The starting design is a 74-residue minibinder that lays two helices and a trailing loop against its target, an RNA polymerase sigma factor 70 region 4 type 2 domain-containing protein from Sphingomonadaceae.

Target sequence: MTDKLPLRVFLRRGRRSLRRMTVLQRTIFFDIRMEDLSYAQLAERHGISAEQVEAEFAAALHIFLRTLYEPEPWWRRLSHRL

Starting binder sequence: SEEELVDLINEFIQTLKKILENNAKKKAGIDPKKAEKEIKKLWKRYAKLFAKIIDSEDELIGQPGNHQGLKYWA

Folding the sequences together gives this model.
């Protein structure tokens, strides 16, 4: 029913997603926020191919979005842990 | 306001989803030039939204040493 994440959930799951990324993925995720950078410029900065930069960014986004909206494991939905 | 920040965060999320959709189209060879052009637009929007979210956090949450905000995730 709810389609918007609350701020606290966004911040908590966002931090969790970063822990699931490699160091390279996290770095690319934050570097792209800078204007005027391209895959080629990021590739030069990190000593990798532009194709690899694109792949790592896509992987980072998948991790980020999956973590933000991951369904509760079925056993956690029962709230029996507390 | 917190409501505005929540709206920005959710717009940020939609932008990331669109980047992934276009990246998949490009990788599959479905209108790859169009997909690449769209990805470049979405990158600019991503950067703009990131900055707006940080500014909104600074107004609502930002204190020196507060490590919960988006700008401190790195």
């Amino acid at each position: 029913m709810t389609d918007k994440l609350p701020l606290r959930v966004f911040l908590r799951r966002g931090r969790r997603s970063l822990r699931r990324m490699t160091v390279l993925q996290r770095t690319i995720f934050f570097d792209i926020r800078m204007e005027d950078l391209s895959y080629a410029q990021l590739a030069e900065r990190h000593g990798i191919s532009a194709e690899q930069v694109e792949a790592e960014f896509a992987a980072a986004l998948h991790i980020f979005l999956r973590t933000l909206y991951e369904p509760e494991p079925w056993w956690r939905r029962l709230s029996h842990r507390l | 306001s917190e409501e505005e920040l929540v709206d920005l965060i959710n717009e940020f999320i939609q932008t990331l989803k669109k980047i992934l959709e276009n990246n998949a189209k490009k990788k599959a060879g479905i209108d790859p030039k169009k997909a690449e052009k769209e990805i470049k637009k979405l990158w600019k929007r991503y950067a703009k939204l990131f900055a707006k979210i940080i500014d909104s956090e600074d107004e609502l949450i930002g204190q020196p040493g507060n490590h919960q905000g988006l700008k401190y995730w790195a």

All structures and binding outcomes here come from computational prediction, and none is measured.

The binder's first helix presents a long hydrophobic face. Its Leu5 and Ile9 rest on target Leu7, and its Phe12, Ile13, Leu16, Ile19 and Leu20 follow a surface that includes target Phe10, Phe57, Leu61, Phe64, Leu65 and Leu68. Salt bridges flank this strip, joining binder Asp7 to target Lys4 and binder Lys26 to target Glu54. On the second helix, Trp43, Tyr46, Ala47 and Phe50 cover the region around target Ile32 and Arg33. The loop sets Trp73 among target Phe10, Leu11, Gly14, Arg15, Leu18 and Phe64. Each trial is made from, and compared with, the best design so far, called the working design.

Trial 1. W43K is predicted to be binding-neutral. Binder Trp43 spreads across target Ile32, Leu37, Ser38, Tyr39 and Phe57, whereas the lysine keeps only Tyr39. Giving up so much surface at no evident cost suggests that the large ring adds little net benefit here. The change is not kept.

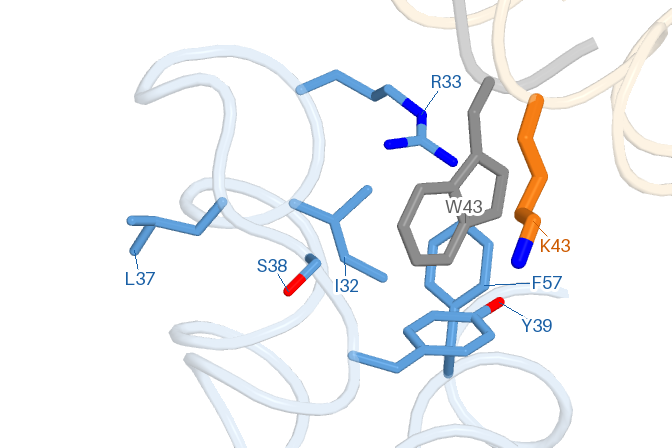
W43K, with the old side chain in gray, the new one in orange, and target Ile32, Arg33, Leu37, Ser38, Tyr39 and Phe57 in blue. Here and below, any dashes link polar atoms that lie close in one sampled model; the text counts only contacts that most of the models share.

Trial 2. Once I13L and A74Q are introduced, the modelled interaction persists essentially unaltered. At binder position 13, leucine holds on to target Leu68 and trades Phe10 and Tyr69 for Leu5 and Phe64. At the end of the binder loop, glutamine lies against target Phe30 as alanine does. One set of hydrophobic contacts appears to stand in for another, and neither change is carried forward.

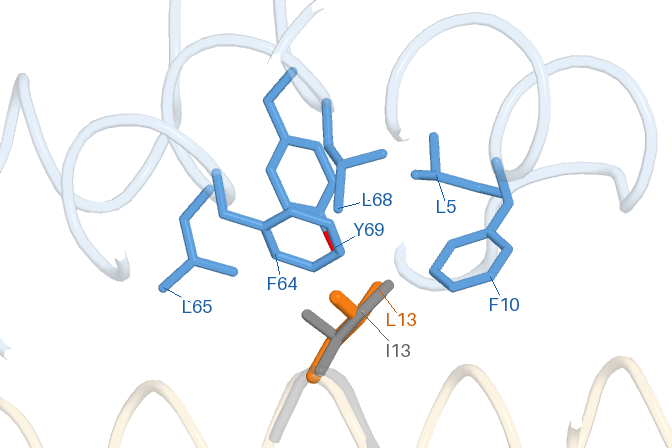
I13L among target Leu5, Phe10, Phe64, Leu68 and Tyr69.

Trial 3. Together, I13V, I19Y and W73M greatly weaken predicted binding to the target. The variant cannot be placed reliably, so only the old contacts offer clues. Valine shortens the binder's reach toward target Phe10, Leu68 and Tyr69, tyrosine may crowd target Phe57 and Leu61, and methionine removes the loop's broad ring. Any of these could be responsible, and the set is dropped.

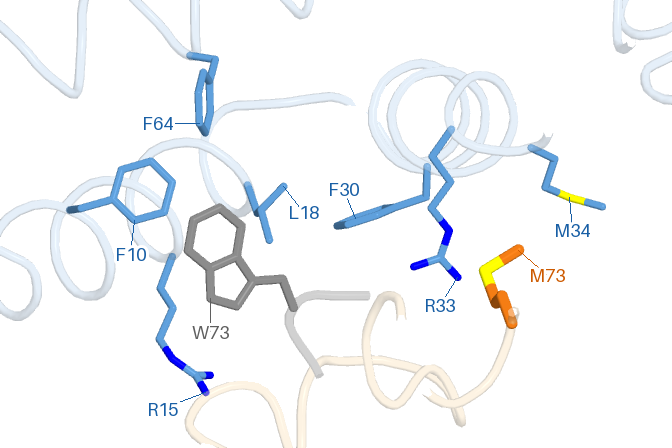
W73M, with the variant laid onto the earlier design's pose, near target Phe10, Arg15, Leu18, Phe30 and Phe64.

Trial 4. The I9V variant keeps its predicted affinity. Binder Ile9 touches target Leu7 and Phe10, while valine, a carbon smaller, reaches only Phe10. The contact with Leu7 seems dispensable, perhaps because binder Leu5 also covers that residue. The working design retains isoleucine.

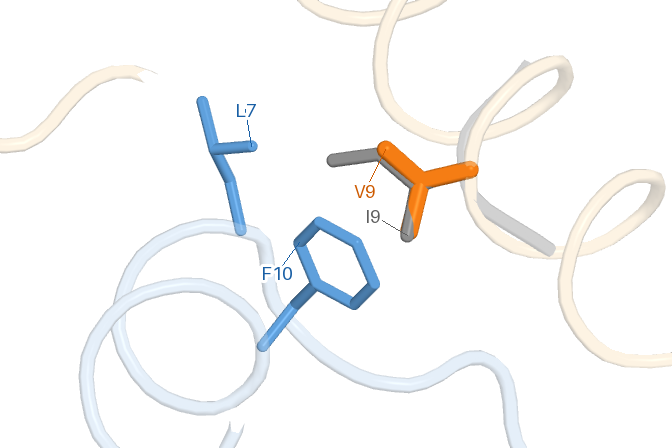
I9V beside target Leu7 and Phe10.

Trial 5. N10G is computed to be neutral for binding. Binder Asn10 leans on target Lys4 and hydrogen-bonds to the backbone of target Leu5, and glycine makes no lasting contact. Elsewhere, binder Tyr46 picks up target Phe57 and binder Phe50 picks up target Phe29. These may compensate, or the hydrogen bond may be worth little more than one made to water. The change is set aside.

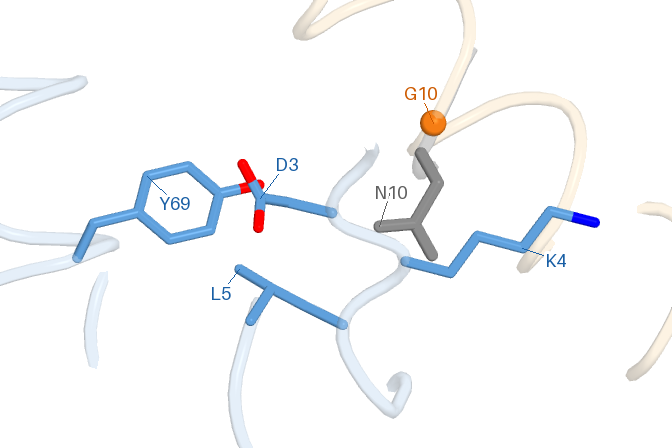
N10G near target Asp3, Lys4, Leu5 and Tyr69.

Trial 6. Once F12W, L16P and E36D are introduced, the predicted interaction weakens sharply, and no dependable bound structure emerges. In the working design, Phe12 meets target Phe10 and Phe64, Leu16 sits against target Leu61, Phe64 and Leu65, and Glu36 lies near the like-charged target Glu54. Proline is the natural suspect, since it lacks the backbone hydrogen needed in the middle of a helix, but its effect is not isolated. None of the changes is kept.

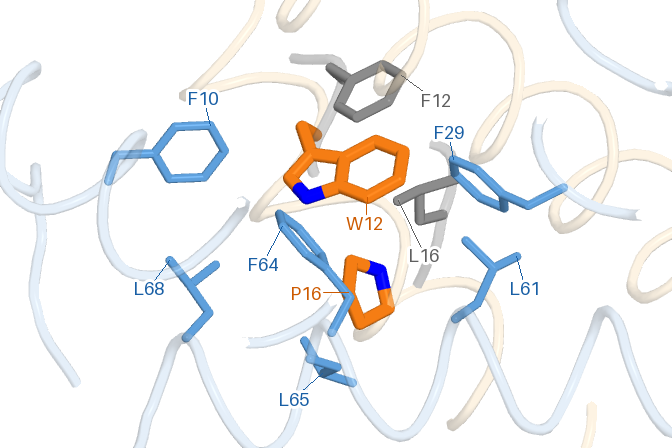
F12W and L16P with target Phe10, Leu61, Phe64 and Leu65.

Trial 7. The pair N10H and W43T strengthens predicted binding. Binder His10 stays against target Lys4 but lacks the asparagine's hydrogen bond, and binder Thr43 only grazes target Ile32 and Tyr39, where tryptophan lies broadly. The contacts do not explain the gain, and neither change can take the credit alone. The result does agree with trials 1 and 5 that both original side chains are replaceable. This variant becomes the working design.

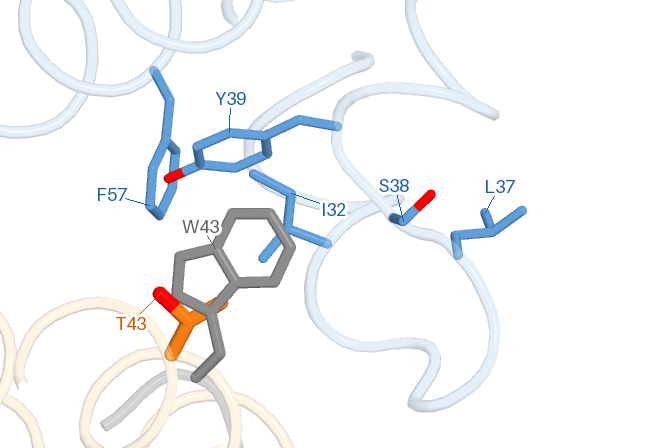
W43T facing target Ile32, Leu37, Ser38, Tyr39 and Phe57.

Trial 8. The N23I variant gains predicted affinity. Binder Asn23, about a helical turn beyond Leu20, hardly reaches target Glu54 and Ala58. Isoleucine settles against both, and binder Thr43 now makes fuller contact with target Ile32. A nonpolar side chain probably suits the alanine methyl and the hydrocarbon stem of the glutamate, lengthening the first helix's hydrophobic face. The change is carried forward.

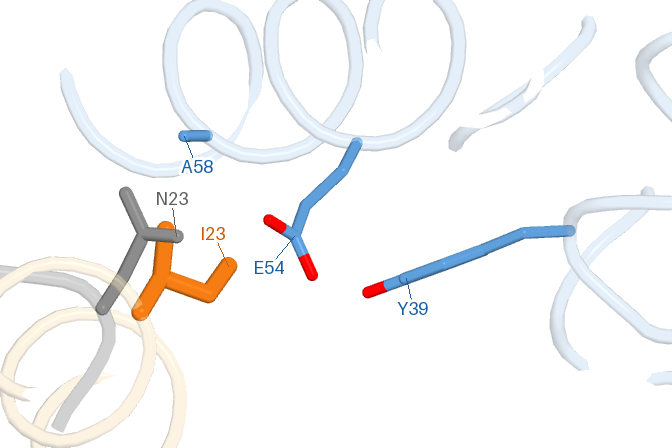
N23I next to target Tyr39, Glu54 and Ala58.

Trial 9. A51N is binding-neutral in the prediction. Ala51, on the binder's second helix, has no consistent partner, while asparagine hydrogen-bonds to both the backbone and the side chain of target Arg33. Polar groups must shed water to pair up, which may cancel the benefit. Packing also shifts in both directions, with binder Phe50 gaining target Phe29 and binder Ile13 losing target Phe10. The working design is unchanged.

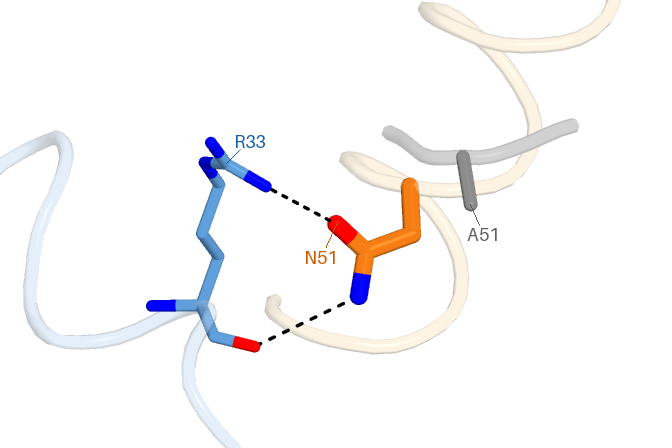
A51N beside target Arg33.

Trial 10. With I9W and I23W in place, the modelled interaction weakens. Binder Trp9 adds target Phe64 to the existing contact with Phe10, and binder Trp23 still meets target Glu54 and Ala58. Some neighbours gain contacts too, but between the new rings binder Phe12, Ile13 and Ile19 lose target Phe10, Leu5 and Phe57 respectively. The added bulk may disturb how the middle of the helix sits. Both isoleucines stay.

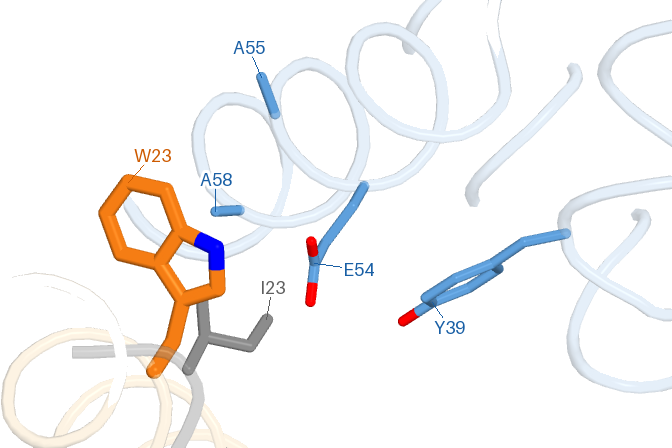
I23W with target Tyr39, Glu54, Ala55 and Ala58.

Trial 11. K26N leaves predicted binding about the same. The salt bridge from binder Lys26 to target Glu54 gives way to a glancing contact. However, binder Glu36 is also no longer close to Glu54, so the loss of an attraction may be balanced by relief from a repulsion. Lysine remains in the working design.

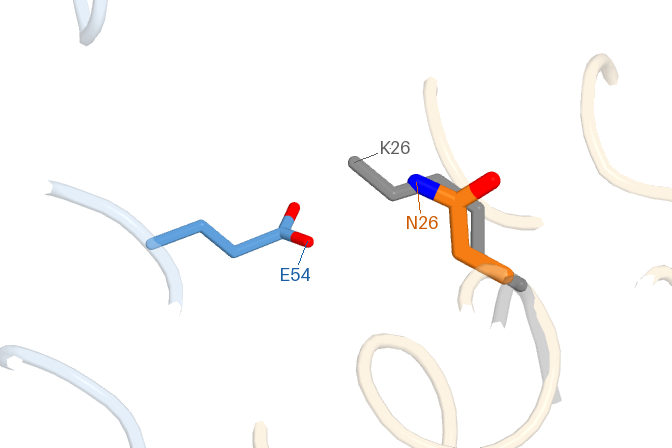
K26N opposite target Glu54.

Trial 12. The variant carrying H10Y and F12M is expected to keep its affinity. Tyrosine lies along target Lys4 just as histidine does. Methionine retains target Phe10 but lets go of Phe64, while binder Leu16 gains target Phe29. A flexible hydrophobic chain seems an adequate substitute for the ring at position 12, at least in this pairing. Neither change is adopted.

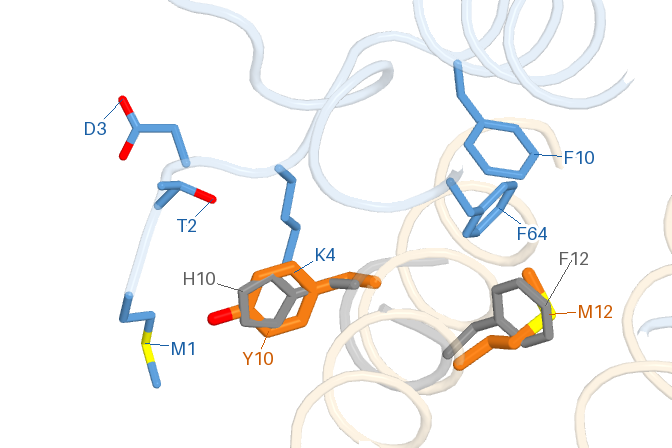
H10Y and F12M near target Asp3, Lys4, Phe10 and Phe64.

Trial 13. The combination of L16I, A51N and E57Y is a predicted gain for binding. Binder Ile16 has the same partners as leucine, target Leu61, Phe64 and Leu65, and binder Asn51 again hydrogen-bonds to target Arg33. Farther along the second helix, Tyr57 rests on target Leu11, which glutamate only brushes.

Since A51N alone is neutral on this same background, the gain likely involves one or both of the other changes. An aromatic ring is a more natural neighbour for leucine than a carboxylate is, though a closer fit at position 16 is also possible. All three changes enter the working design.

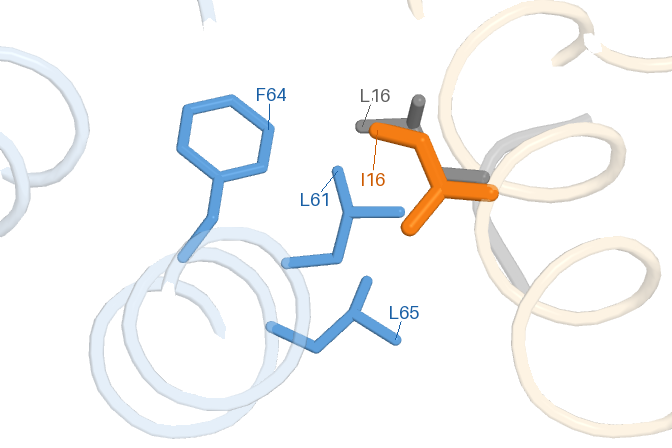
L16I against target Leu61, Phe64 and Leu65.

Trial 14. Once V6I and W73F are introduced, the computed interaction holds steady. Binder position 6 stays on target Lys4. In the loop, Trp73 by now contacts target Leu11 and Arg15, and phenylalanine keeps Leu11 while exchanging Arg15 for Phe10, Leu18 and Phe30. Binder Leu70 also reaches target Phe30 and Arg33. The loop appears able to accommodate either ring, with no advantage from the extra contacts, and the changes are not kept.

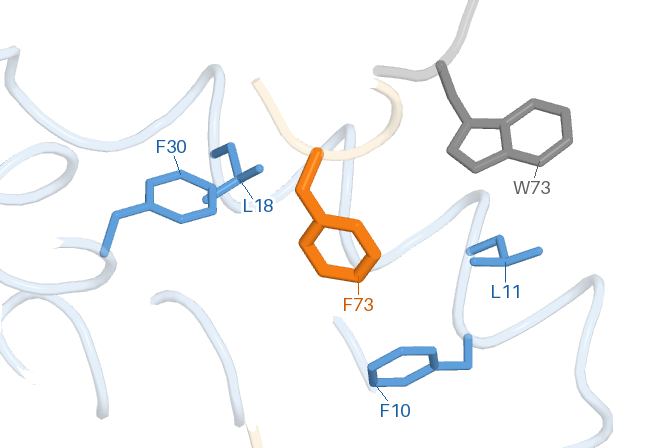
W73F, with the old binder laid onto the new pose, among target Phe10, Leu11, Leu18 and Phe30.

Trial 15. I9W with F50Y severely weakens predicted binding. Binder Trp9 extends beyond target Phe10 to Asp3, Lys4 and Leu5, and binder His10 loses its contact with Lys4. Binder Tyr50 keeps the phenylalanine's partners, target Phe29, Phe30 and Arg33, but brings a hydroxyl that may be costly to bury. Both trials containing I9W fare worse, which casts suspicion on it, although it is never tested alone. The pair is discarded.

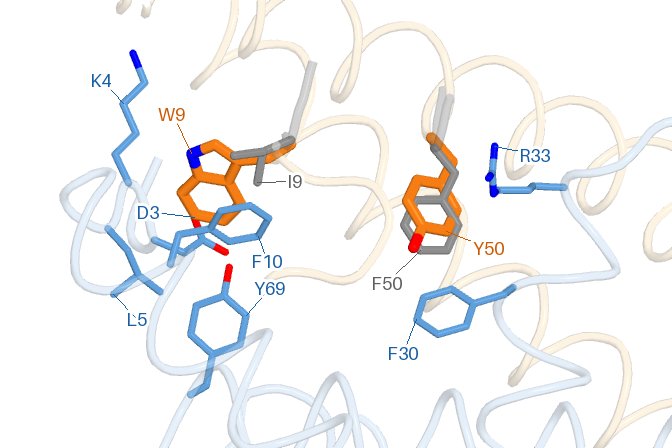
I9W and F50Y with target Asp3, Lys4, Leu5, Phe10, Phe30 and Arg33.

Trial 16. The variant with I9M, I16V and L60A loses predicted affinity. Binder Met9 adds target Leu7 to Phe10, Val16 still touches target Leu61, Phe64 and Leu65, and Ala60 gives up a faint contact with target Leu7. Binder Trp73 also parts from target Arg15. Valine may fill its site less completely and is less suited to a helix, but the contacts single out no cause. The working design stands.

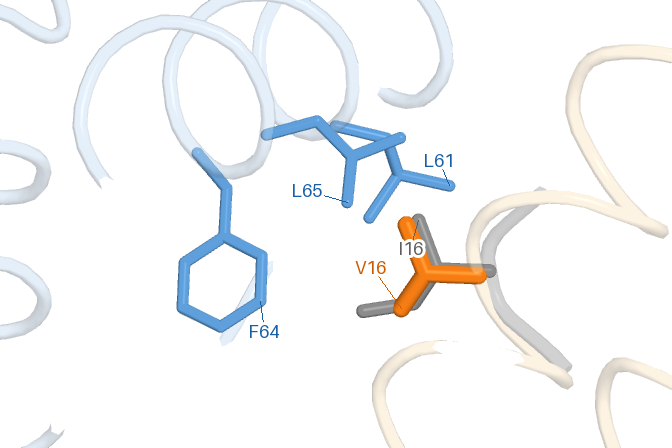
I16V beside target Leu61, Phe64 and Leu65.

Trial 17. I16Y is a large predicted loss for binding. The variant has no trustworthy placement on the target, and here a single change is responsible. Binder Ile16 sits at the centre of the hydrophobic face, against target Leu61, Phe64 and Leu65, where there is probably no room for a long, rigid ring with a polar tip. Isoleucine is retained.

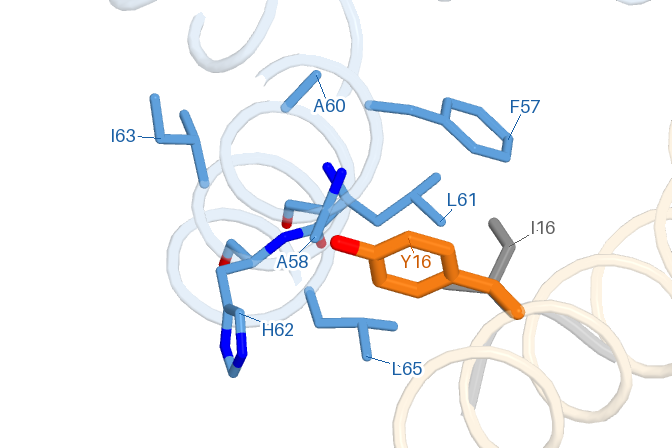
I16Y, with the variant laid onto the earlier design's pose, near target Phe57, Ala58, Leu61, His62 and Leu65.

The best design overall is the one from trial 13, which carries N10H, L16I, N23I, W43T, A51N and E57Y. It ranks far above the start, and its interface is predicted with confidence.

Final binder sequence: SEEELVDLIHEFIQTIKKILENIAKKKAGIDPKKAEKEIKKLTKRYAKLFNKIIDSYDELIGQPGNHQGLKYWA

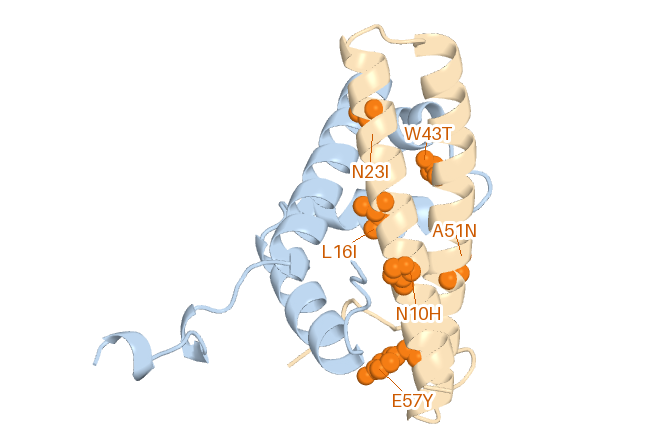
The whole final complex, with the target in pale blue, the binder in pale orange, and side chains that differ from the start as orange spheres.

Against this target, the predictions favor an unbroken helical face of mostly medium-sized hydrophobic side chains at binder positions 9, 12, 13, 16, 19, 20 and 23, running from target Phe10 across Phe64 and Leu61 to Ala58. The clearest evidence concerns position 16, which suits leucine or isoleucine and rejects tyrosine, and position 23, where isoleucine outperforms asparagine. On the second helix, the favored design places Tyr46 and Phe50 over the patch from target Phe29 to Arg33, Asn51 on Arg33, and Tyr57 on target Leu11. Either tryptophan or phenylalanine serves at loop position 73. Binder positions 10 and 43 tolerate varied side chains, with histidine and threonine favored as a pair.

The predictions disfavor variants that put proline or valine at binder position 16, large rings at 9, 19 or 23, tyrosine at 50 or methionine at 73, though each of these appears only alongside other changes. Adding or removing a hydrogen bond or salt bridge at positions 10, 26 and 51 makes little difference on its own, so the computed preference is chiefly for nonpolar side chains sized to fit the target's hydrophobic surface.